# Nanobody substitutions against a bacterial toxin 50 domain

The target is a bacterial toxin 50 domain-containing protein.

Target sequence: MASAVKLGVKSPKVLKTFANTSNNISQKQLRHIRGNSRYRGGGYMESVEDAQEVLDAYKGGNATFLGVTSNGHQVVKVTNVKGTNVNLGAGVQAQETNVFIIKGSSKPSVVPTNPNWKP

Starting nanobody, numbered sequentially along the chain: QVQLVESGGGLVQAGGSLRLSCAASGRTSSIRSMGWFRQAPGKEREFVAAIYWSSGRTYYADSVKGRFTISRDNAKNTVYLQMNSLKPEDTAVYYCAAGTYIFNQDGVNEDKFYWGQGTQVTVSS

Structure prediction before any mutation:
Amino acid sequence: MASAVKLGVKSPKVLKTFANTSNNISQKQLRHIRGNSRYRGGGYMESVEDAQEVLDAYKGGNATFLGVTSNGHQVVKVTNVKGTNVNLGAGVQAQETNVFIIKGSSKPSVVPTNPNWKP
Amino acid sequence: QVQLVESGGGLVQAGGSLRLSCAASGRTSSIRSMGWFRQAPGKEREFVAAIYWSSGRTYYADSVKGRFTISRDNAKNTVYLQMNSLKPEDTAVYYCAAGTYIFNQDGVNEDKFYWGQGTQVTVSS
């Protein structure tokens, strides 16, 4: 997986998840799109096309791998794409970010998160 | 089912400029990005630049950032690579690519990319 190597991912488990992740954003993304009827809060993107761009960067090896969440989701930075982090429990109402959680593999979605996210 | 036609390669002195063009035709509705890769003798093909079709966002390899500019003409399904301040190290065959992702592609889904025939760029010292 040459693209995964360019991301700096060397774990066999993370490489397997990378290889198995679908190339196309799933309908679950609508839960994380500004103004969509399925949105119920949390981080969001302006469009499904922006989420697809993050996924394409991830699969193409042009994203920075930051680590894995406690739930096993990979976290990446894609410098040229913006999303909005929302974490009302931490007092964050709308914070611009280029850091994203990749959720799912067969039905992927992209959720913006803390721009200073750390494992 | 996508054909890519490249033009603009040639011989140029160091410090000079060239502009590459790549026109896509055929079933272009599935293309999400277009861009350029290059391959120098004895080296692996490497990413140069890409443009994401819907957003117009551009992506560059560090080695060309600030010197090369990728742009597009959506009406003609065409991308351009303006190469300025050329160095001998830029000598390579430049390949246009189109497909699902080409930002920093290296082997993993190349069977889903469409490729041009390549155009030679030679930068003399």

All structures and outcomes here are computed predictions, and none has been confirmed by experiment.

## Arg32Met/Ser55Arg/Tyr101Arg

Arg32Met/Ser55Arg/Tyr101Arg is a far poorer predicted binder than the starting design, which remains the reference. In the reference, CDR1 Arg32 forms a salt bridge with target Asp56, hydrogen-bonds to target Asn24 and lies against target Gln52. CDR2 Ser55 hydrogen-bonds to target Glu53, and CDR3 Tyr101 rests on target Asp56. The candidate has no reliable placement, so its contacts are unknown. Arginines might seem suited to this acidic helix, but here they come with the removal of existing polar contacts, and no single substitution can be blamed.

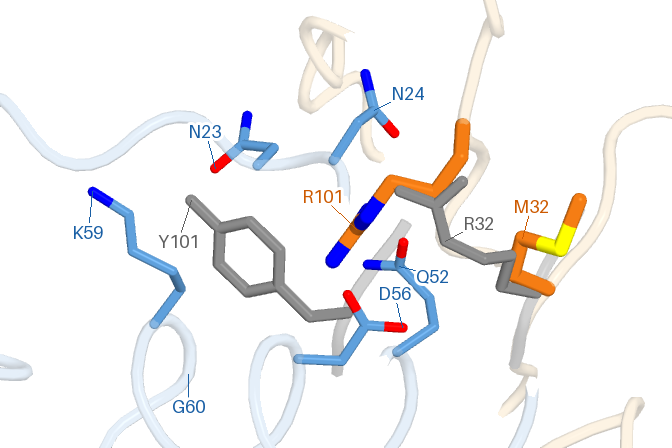
Tyr101Arg and Arg32Met laid onto the reference pose, with old side chains gray, new ones orange and target residues, including Asn24, Gln52 and Asp56, blue. These views use one predicted model apiece and draw its polar contacts as dashes; only those that persist from model to model count as bonds in the text.

## Tyr59Asp/Phe103Pro/Asn109Ser

With Tyr59Asp/Phe103Pro/Asn109Ser, the modelled interface deteriorates sharply. CDR2 Tyr59 normally hydrogen-bonds to target Glu53 and leans on target Asn80. In CDR3, Phe103 only grazes target Asn62, and Asn109 has no consistent partner. The candidate's pose is uncertain. Aspartate would put a negative charge near target Glu53 and proline could distort CDR3, so either might contribute.

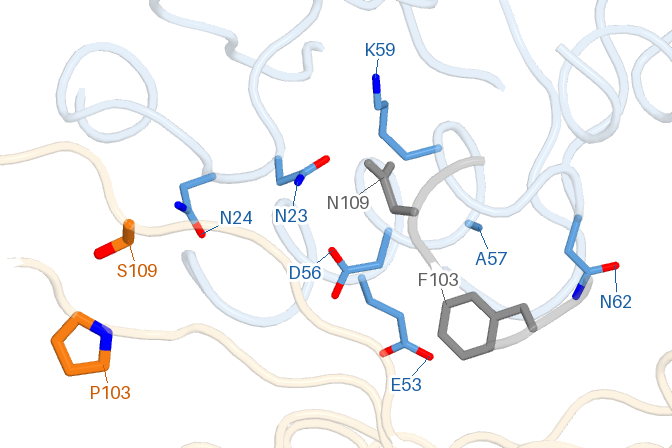
Asn109Ser and Phe103Pro laid onto the reference pose, near target Glu53, Asp56 and Asn62.

## Tyr52Trp/Tyr101Leu

Tyr52Trp/Tyr101Leu is predicted to bind much worse, with no dependable pose. In the reference, CDR2 Tyr52 lies against target Glu53 and Asp56 and hydrogen-bonds to the latter, which binder Tyr101 also touches. Tryptophan is bulkier and lacks the hydroxyl, while leucine gives up the flat ring. The two effects cannot be separated.

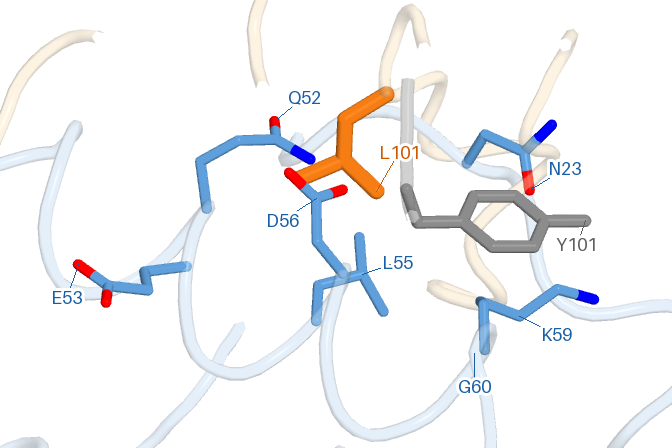
Tyr101Leu laid onto the reference pose, near target Asp56, Lys59 and Gly60.

## Arg57Lys

Arg57Lys alone is predicted to destabilize the complex severely. Arg57, in CDR2, forms salt bridges with target Asp50 and Glu53, whereas the lysine candidate cannot be placed with confidence. The charge is preserved, so the starting pose may depend on the broad guanidinium group spanning both carboxylates.

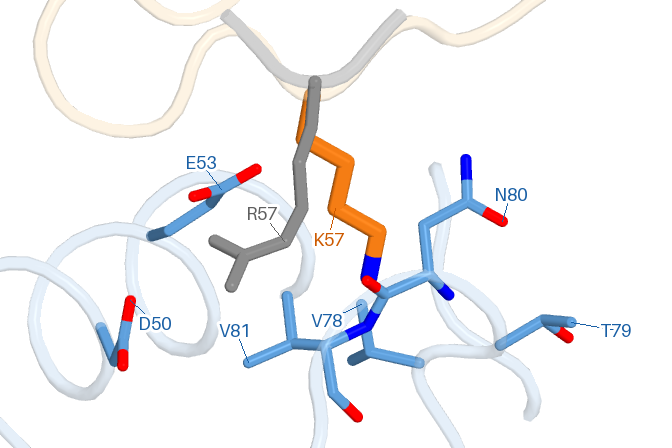
Arg57Lys laid onto the reference pose, near target Asp50, Glu53 and Asn80.

## Arg32Gln/Tyr52Gln

The Arg32Gln/Tyr52Gln candidate is far inferior by the score, and its position on the target is unresolved. It replaces both the arginine that pairs with target Asp56 and the tyrosine that hydrogen-bonds to it. Glutamine can donate hydrogen bonds but offers neither a charge nor a ring, which may leave this part of the helix poorly held.

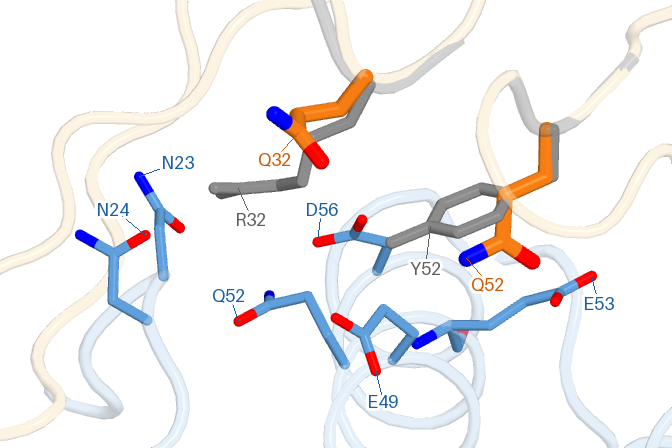
Tyr52Gln and Arg32Gln laid onto the reference pose, near target Gln52, Glu53 and Asp56.

## Ile102Ala

Ile102Ala makes a much poorer predicted binder. Ile102, in CDR3, has no persistent contact with the target, and the candidate yields no trustworthy pose. The contacts do not explain the loss.

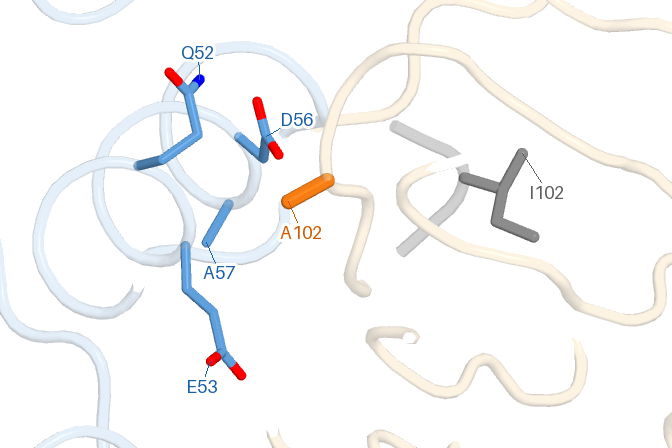
Ile102Ala laid onto the reference pose, near target Glu53, Asp56 and Ala57.

## Asp111Glu

The modelled interface deteriorates greatly with Asp111Glu, and the binder is no longer reliably placed. CDR3 Asp111 has no regular target partner, and glutamate adds only a methylene group. Lost contacts cannot account for this, although it hints that the starting pose is fragile.

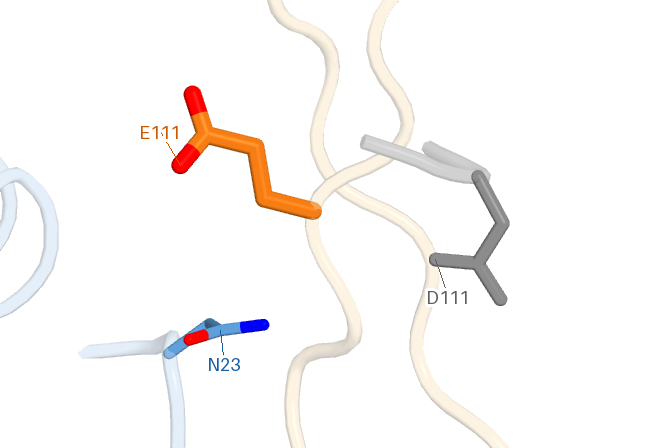
Asp111Glu laid onto the reference pose, with target Asn23.

## Tyr101Leu/Phe103Trp

Tyr101Leu/Phe103Trp is predicted to bind far worse, so the starting design is still the reference. These CDR3 substitutions remove the ring resting on target Asp56 and enlarge the one that brushes target Asn62, and no credible pose results. Tyr101Leu also appears in the earlier pairing with Tyr52Trp, which makes it a suspect, but it is not tested alone.

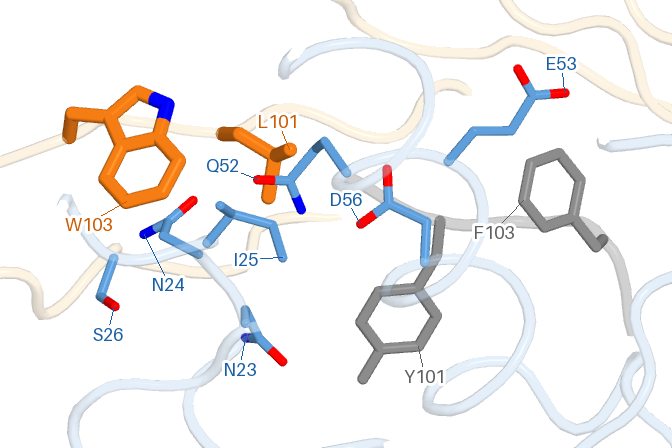
Tyr101Leu and Phe103Trp laid onto the reference pose, near target Asn24, Gln52 and Asp56.

## Arg57Lys/Ile102Ala/Gly107Leu

Arg57Lys/Ile102Ala/Gly107Leu is a better predicted binder and becomes the reference. The pose shifts. Binder Lys57 keeps the salt bridge to target Asp50 but gives up the one to Glu53. Binder Ala102 now nestles against target Glu53, Asp56 and Ala57, and its backbone hydrogen-bonds to target Asn62. Binder Leu107 also meets target Asn62, where glycine had no lasting contact.

More of CDR3 engages a target loop as well. Binder Asn104 lies against target Val78 and hydrogen-bonds to the backbone of target Thr79, while the backbone of binder Gln105 bonds to target Asn80.

Arg57Lys and Ile102Ala are each strongly unfavorable alone, so their value depends on context. Plausibly, leucine supports a new arrangement in which the small alanine fits close to the helix and lysine suffices. Without a Gly107Leu-only candidate, the credit belongs to the combination.

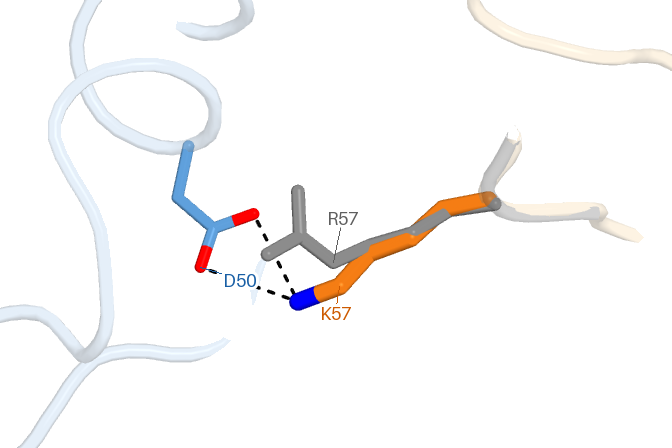
Arg57Lys beside target Asp50, with the previous binder laid onto the new pose.

## Ser54Arg/Gln105Ile

Adding Ser54Arg/Gln105Ile is predicted to stabilize the complex, and both substitutions are carried forward. In CDR2, Ser54 only skims target Glu49, whereas the longer arginine lies against target Gln52. In CDR3, Ile105 keeps the backbone hydrogen bond to target Asn80 and adds side-chain packing against target Thr79 and Asn80.

Elsewhere, binder Phe113 gains contact with target Asn62. Binder Arg32 loses its hydrogen bond to target Asn24, and it and Tyr101 both stop packing against target Asp56. The new packing appears to outweigh these losses, though neither substitution is isolated.

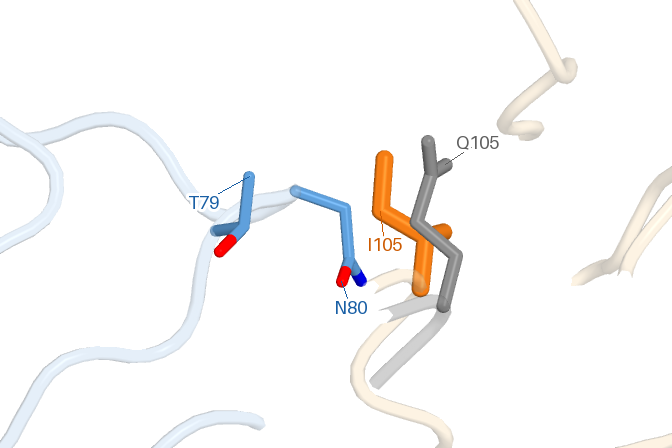
Gln105Ile with target Thr79 and Asn80.

## Ile105Leu/Leu107Gln/Asn109Gln

Ile105Leu/Leu107Gln/Asn109Gln leaves predicted binding essentially unchanged and is not adopted. Binder Leu105 retains the packing and backbone bond with target Asn80 but loses target Thr79. Binder Gln107 trades packing against target Asn62 for a hydrogen bond to Thr64 on a target strand. Binder Gln109 bonds to the backbone of target Gly61, replacing the bond from the Asn109 backbone to target Asn62. These exchanges may offset one another, and they suggest that position 107 need not be hydrophobic.

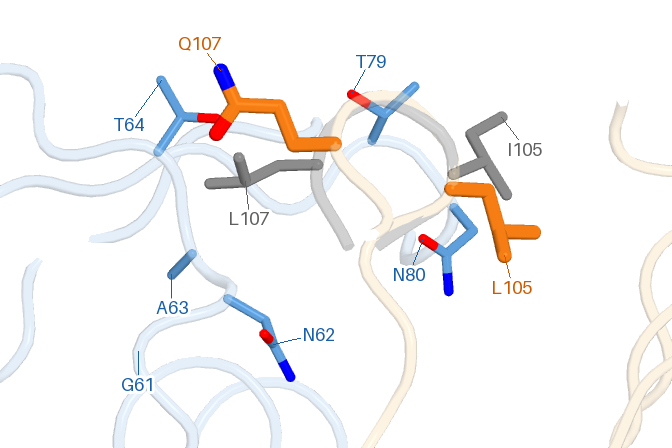
Leu107Gln and Ile105Leu with target Asn62, Thr64, Thr79 and Asn80.

## Phe103Ser

Phe103Ser is far inferior by the score, with no convincing pose. In the reference, binder Phe103 hydrogen-bonds to target Asn80 through its backbone, which serine could also do. The contacts therefore do not explain the result. The ring may instead help hold CDR3 in shape.

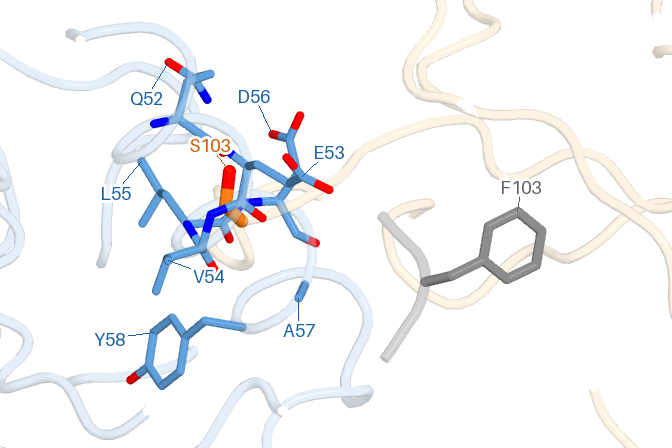
Phe103Ser laid onto the reference pose, near target Glu53, Asp56 and Ala57.

## Thr100Asp

The modelled interface improves with Thr100Asp, which joins the reference. Neither threonine nor aspartate at this CDR3 position makes sustained contact with the target, but binder Arg32 regains its packing against target Asp56. The benefit is presumably indirect, perhaps through the positioning of the binder's loops, and the contacts do not establish a mechanism.

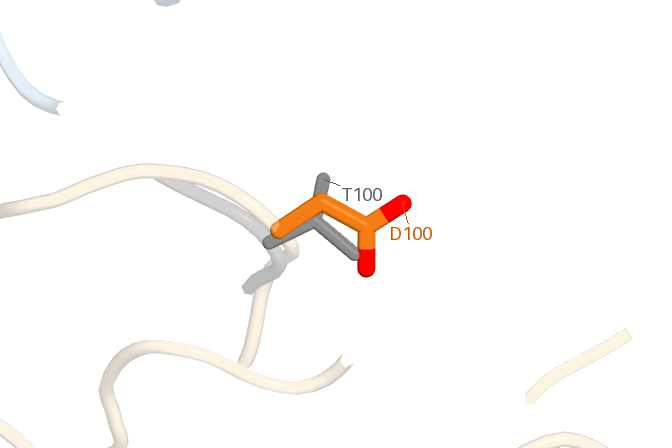
Thr100Asp, with no target residue close enough to be drawn.

## Tyr101Lys/Ile105Thr

Tyr101Lys/Ile105Thr is predicted to destabilize the complex greatly, leaving its pose in doubt. In the reference, binder Tyr101 now covers target Lys59 and Gly60, and binder Ile105 sits against target Thr79 and Asn80. Lysine would replace a ring with a positive charge near target Lys59, while threonine offers less nonpolar surface than isoleucine or leucine. Either could be responsible.

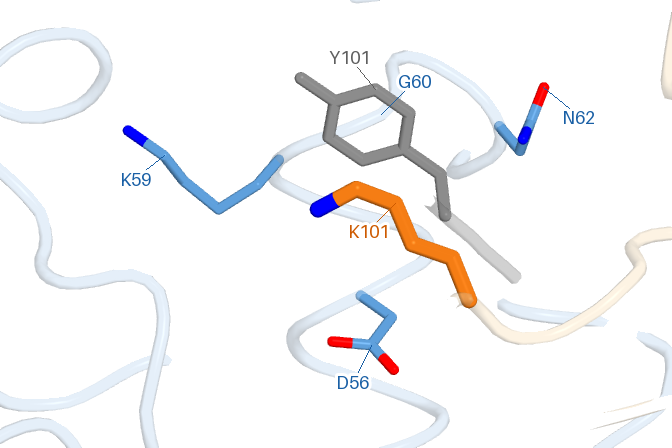
Tyr101Lys near target Asp56, Lys59, Gly60 and Asn62.

## Arg32Val

Arg32Val is predicted to bind about as well as the reference, which keeps its arginine. Valine loses the salt bridge to target Asp56 and hardly reaches that residue. However, binder Arg54 now forms a salt bridge with it, and binder Tyr52 gains a hydrogen bond to the backbone of target Glu53. Binder Leu107 loses contact with target Thr64. Arg54 appears to stand in for Arg32, an option the earlier methionine and glutamine candidates lack.

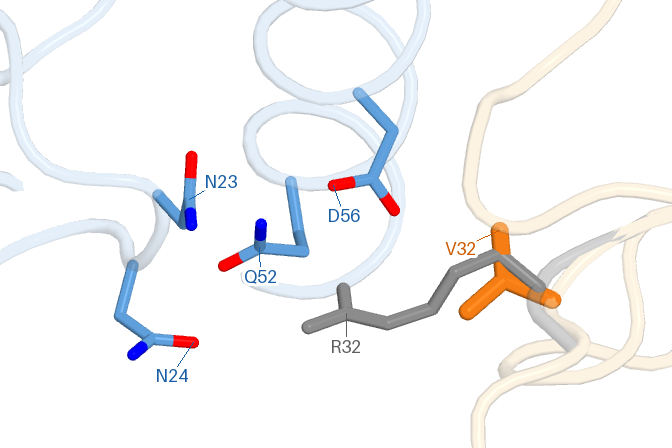
Arg32Val near target Asn24, Gln52 and Asp56.

## Leu107Asp/Phe113Lys

Leu107Asp/Phe113Lys is a far poorer predicted binder, has no reliable pose and is not kept. In the reference, binder Leu107 lies against target Leu7, Asn62 and Thr64, and binder Phe113 also touches target Asn62. Since glutamine is tolerated at 107 in another combination, polarity alone is an unlikely cause. Placing charges against this uncharged patch, or losing the phenylalanine ring, fits better.

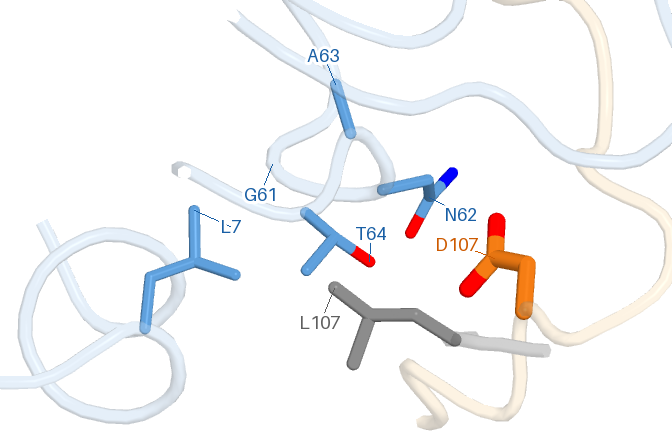
Leu107Asp laid onto the reference pose, near target Leu7, Asn62 and Thr64.

## The final design and what the target favors

The best design carries Ser54Arg/Arg57Lys/Thr100Asp/Ile102Ala/Gln105Ile/Gly107Leu. It is predicted to bind far better than the start, with a confidently modelled interface.

Final sequence: QVQLVESGGGLVQAGGSLRLSCAASGRTSSIRSMGWFRQAPGKEREFVAAIYWRSGKTYYADSVKGRFTISRDNAKNTVYLQMNSLKPEDTAVYYCAAGDYAFNIDLVNEDKFYWGQGTQVTVSS

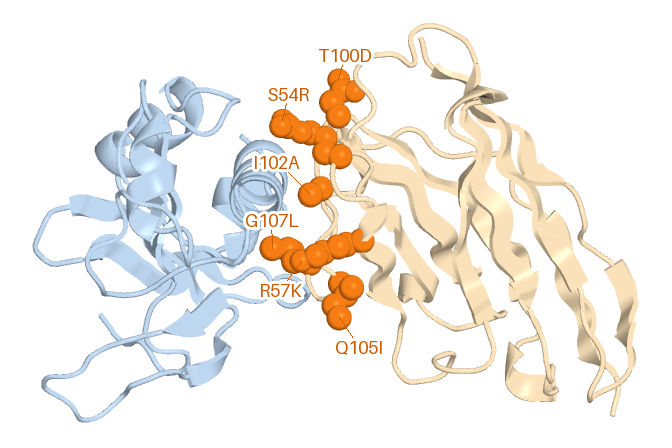
The final complex, with the target pale blue, the binder pale orange and side chains that differ from the start as orange spheres.

Along the target's acidic helix, the predictions favor positive charges and tyrosines. Binder Lys57 pairs with target Asp50, and binder Tyr59 and Tyr52 hydrogen-bond to target Glu53 and Asp56, respectively. An arginine should be within reach of target Asp56, apparently from either binder position 32 or 54. In the shifted pose, a small alanine at binder position 102 fits against this helix, and binder Tyr101 covers target Lys59 and Gly60.

At the target loops around Asn62 and Val78 to Asn80, the predictions favor CDR3 hydrogen bonds backed by uncharged packing. Binder Asn104 bonds to target Thr79 and to the backbones of target Asn62, Lys77 and Thr79, and binder Asp106 also bonds to target Thr79. Isoleucine or leucine suits binder position 105, leucine or possibly glutamine suits 107, and Phe113 adds packing against target Asn62. Away from the target, aspartate is preferred over threonine at binder position 100.

The predictions argue against shrinking binder Phe103 to serine, and against using Arg57Lys or Ile102Ala alone in the starting design. On weaker evidence from combined substitutions, they also disfavor replacing binder Tyr52, Tyr59 or Tyr101, and putting charges at binder positions 107 and 113.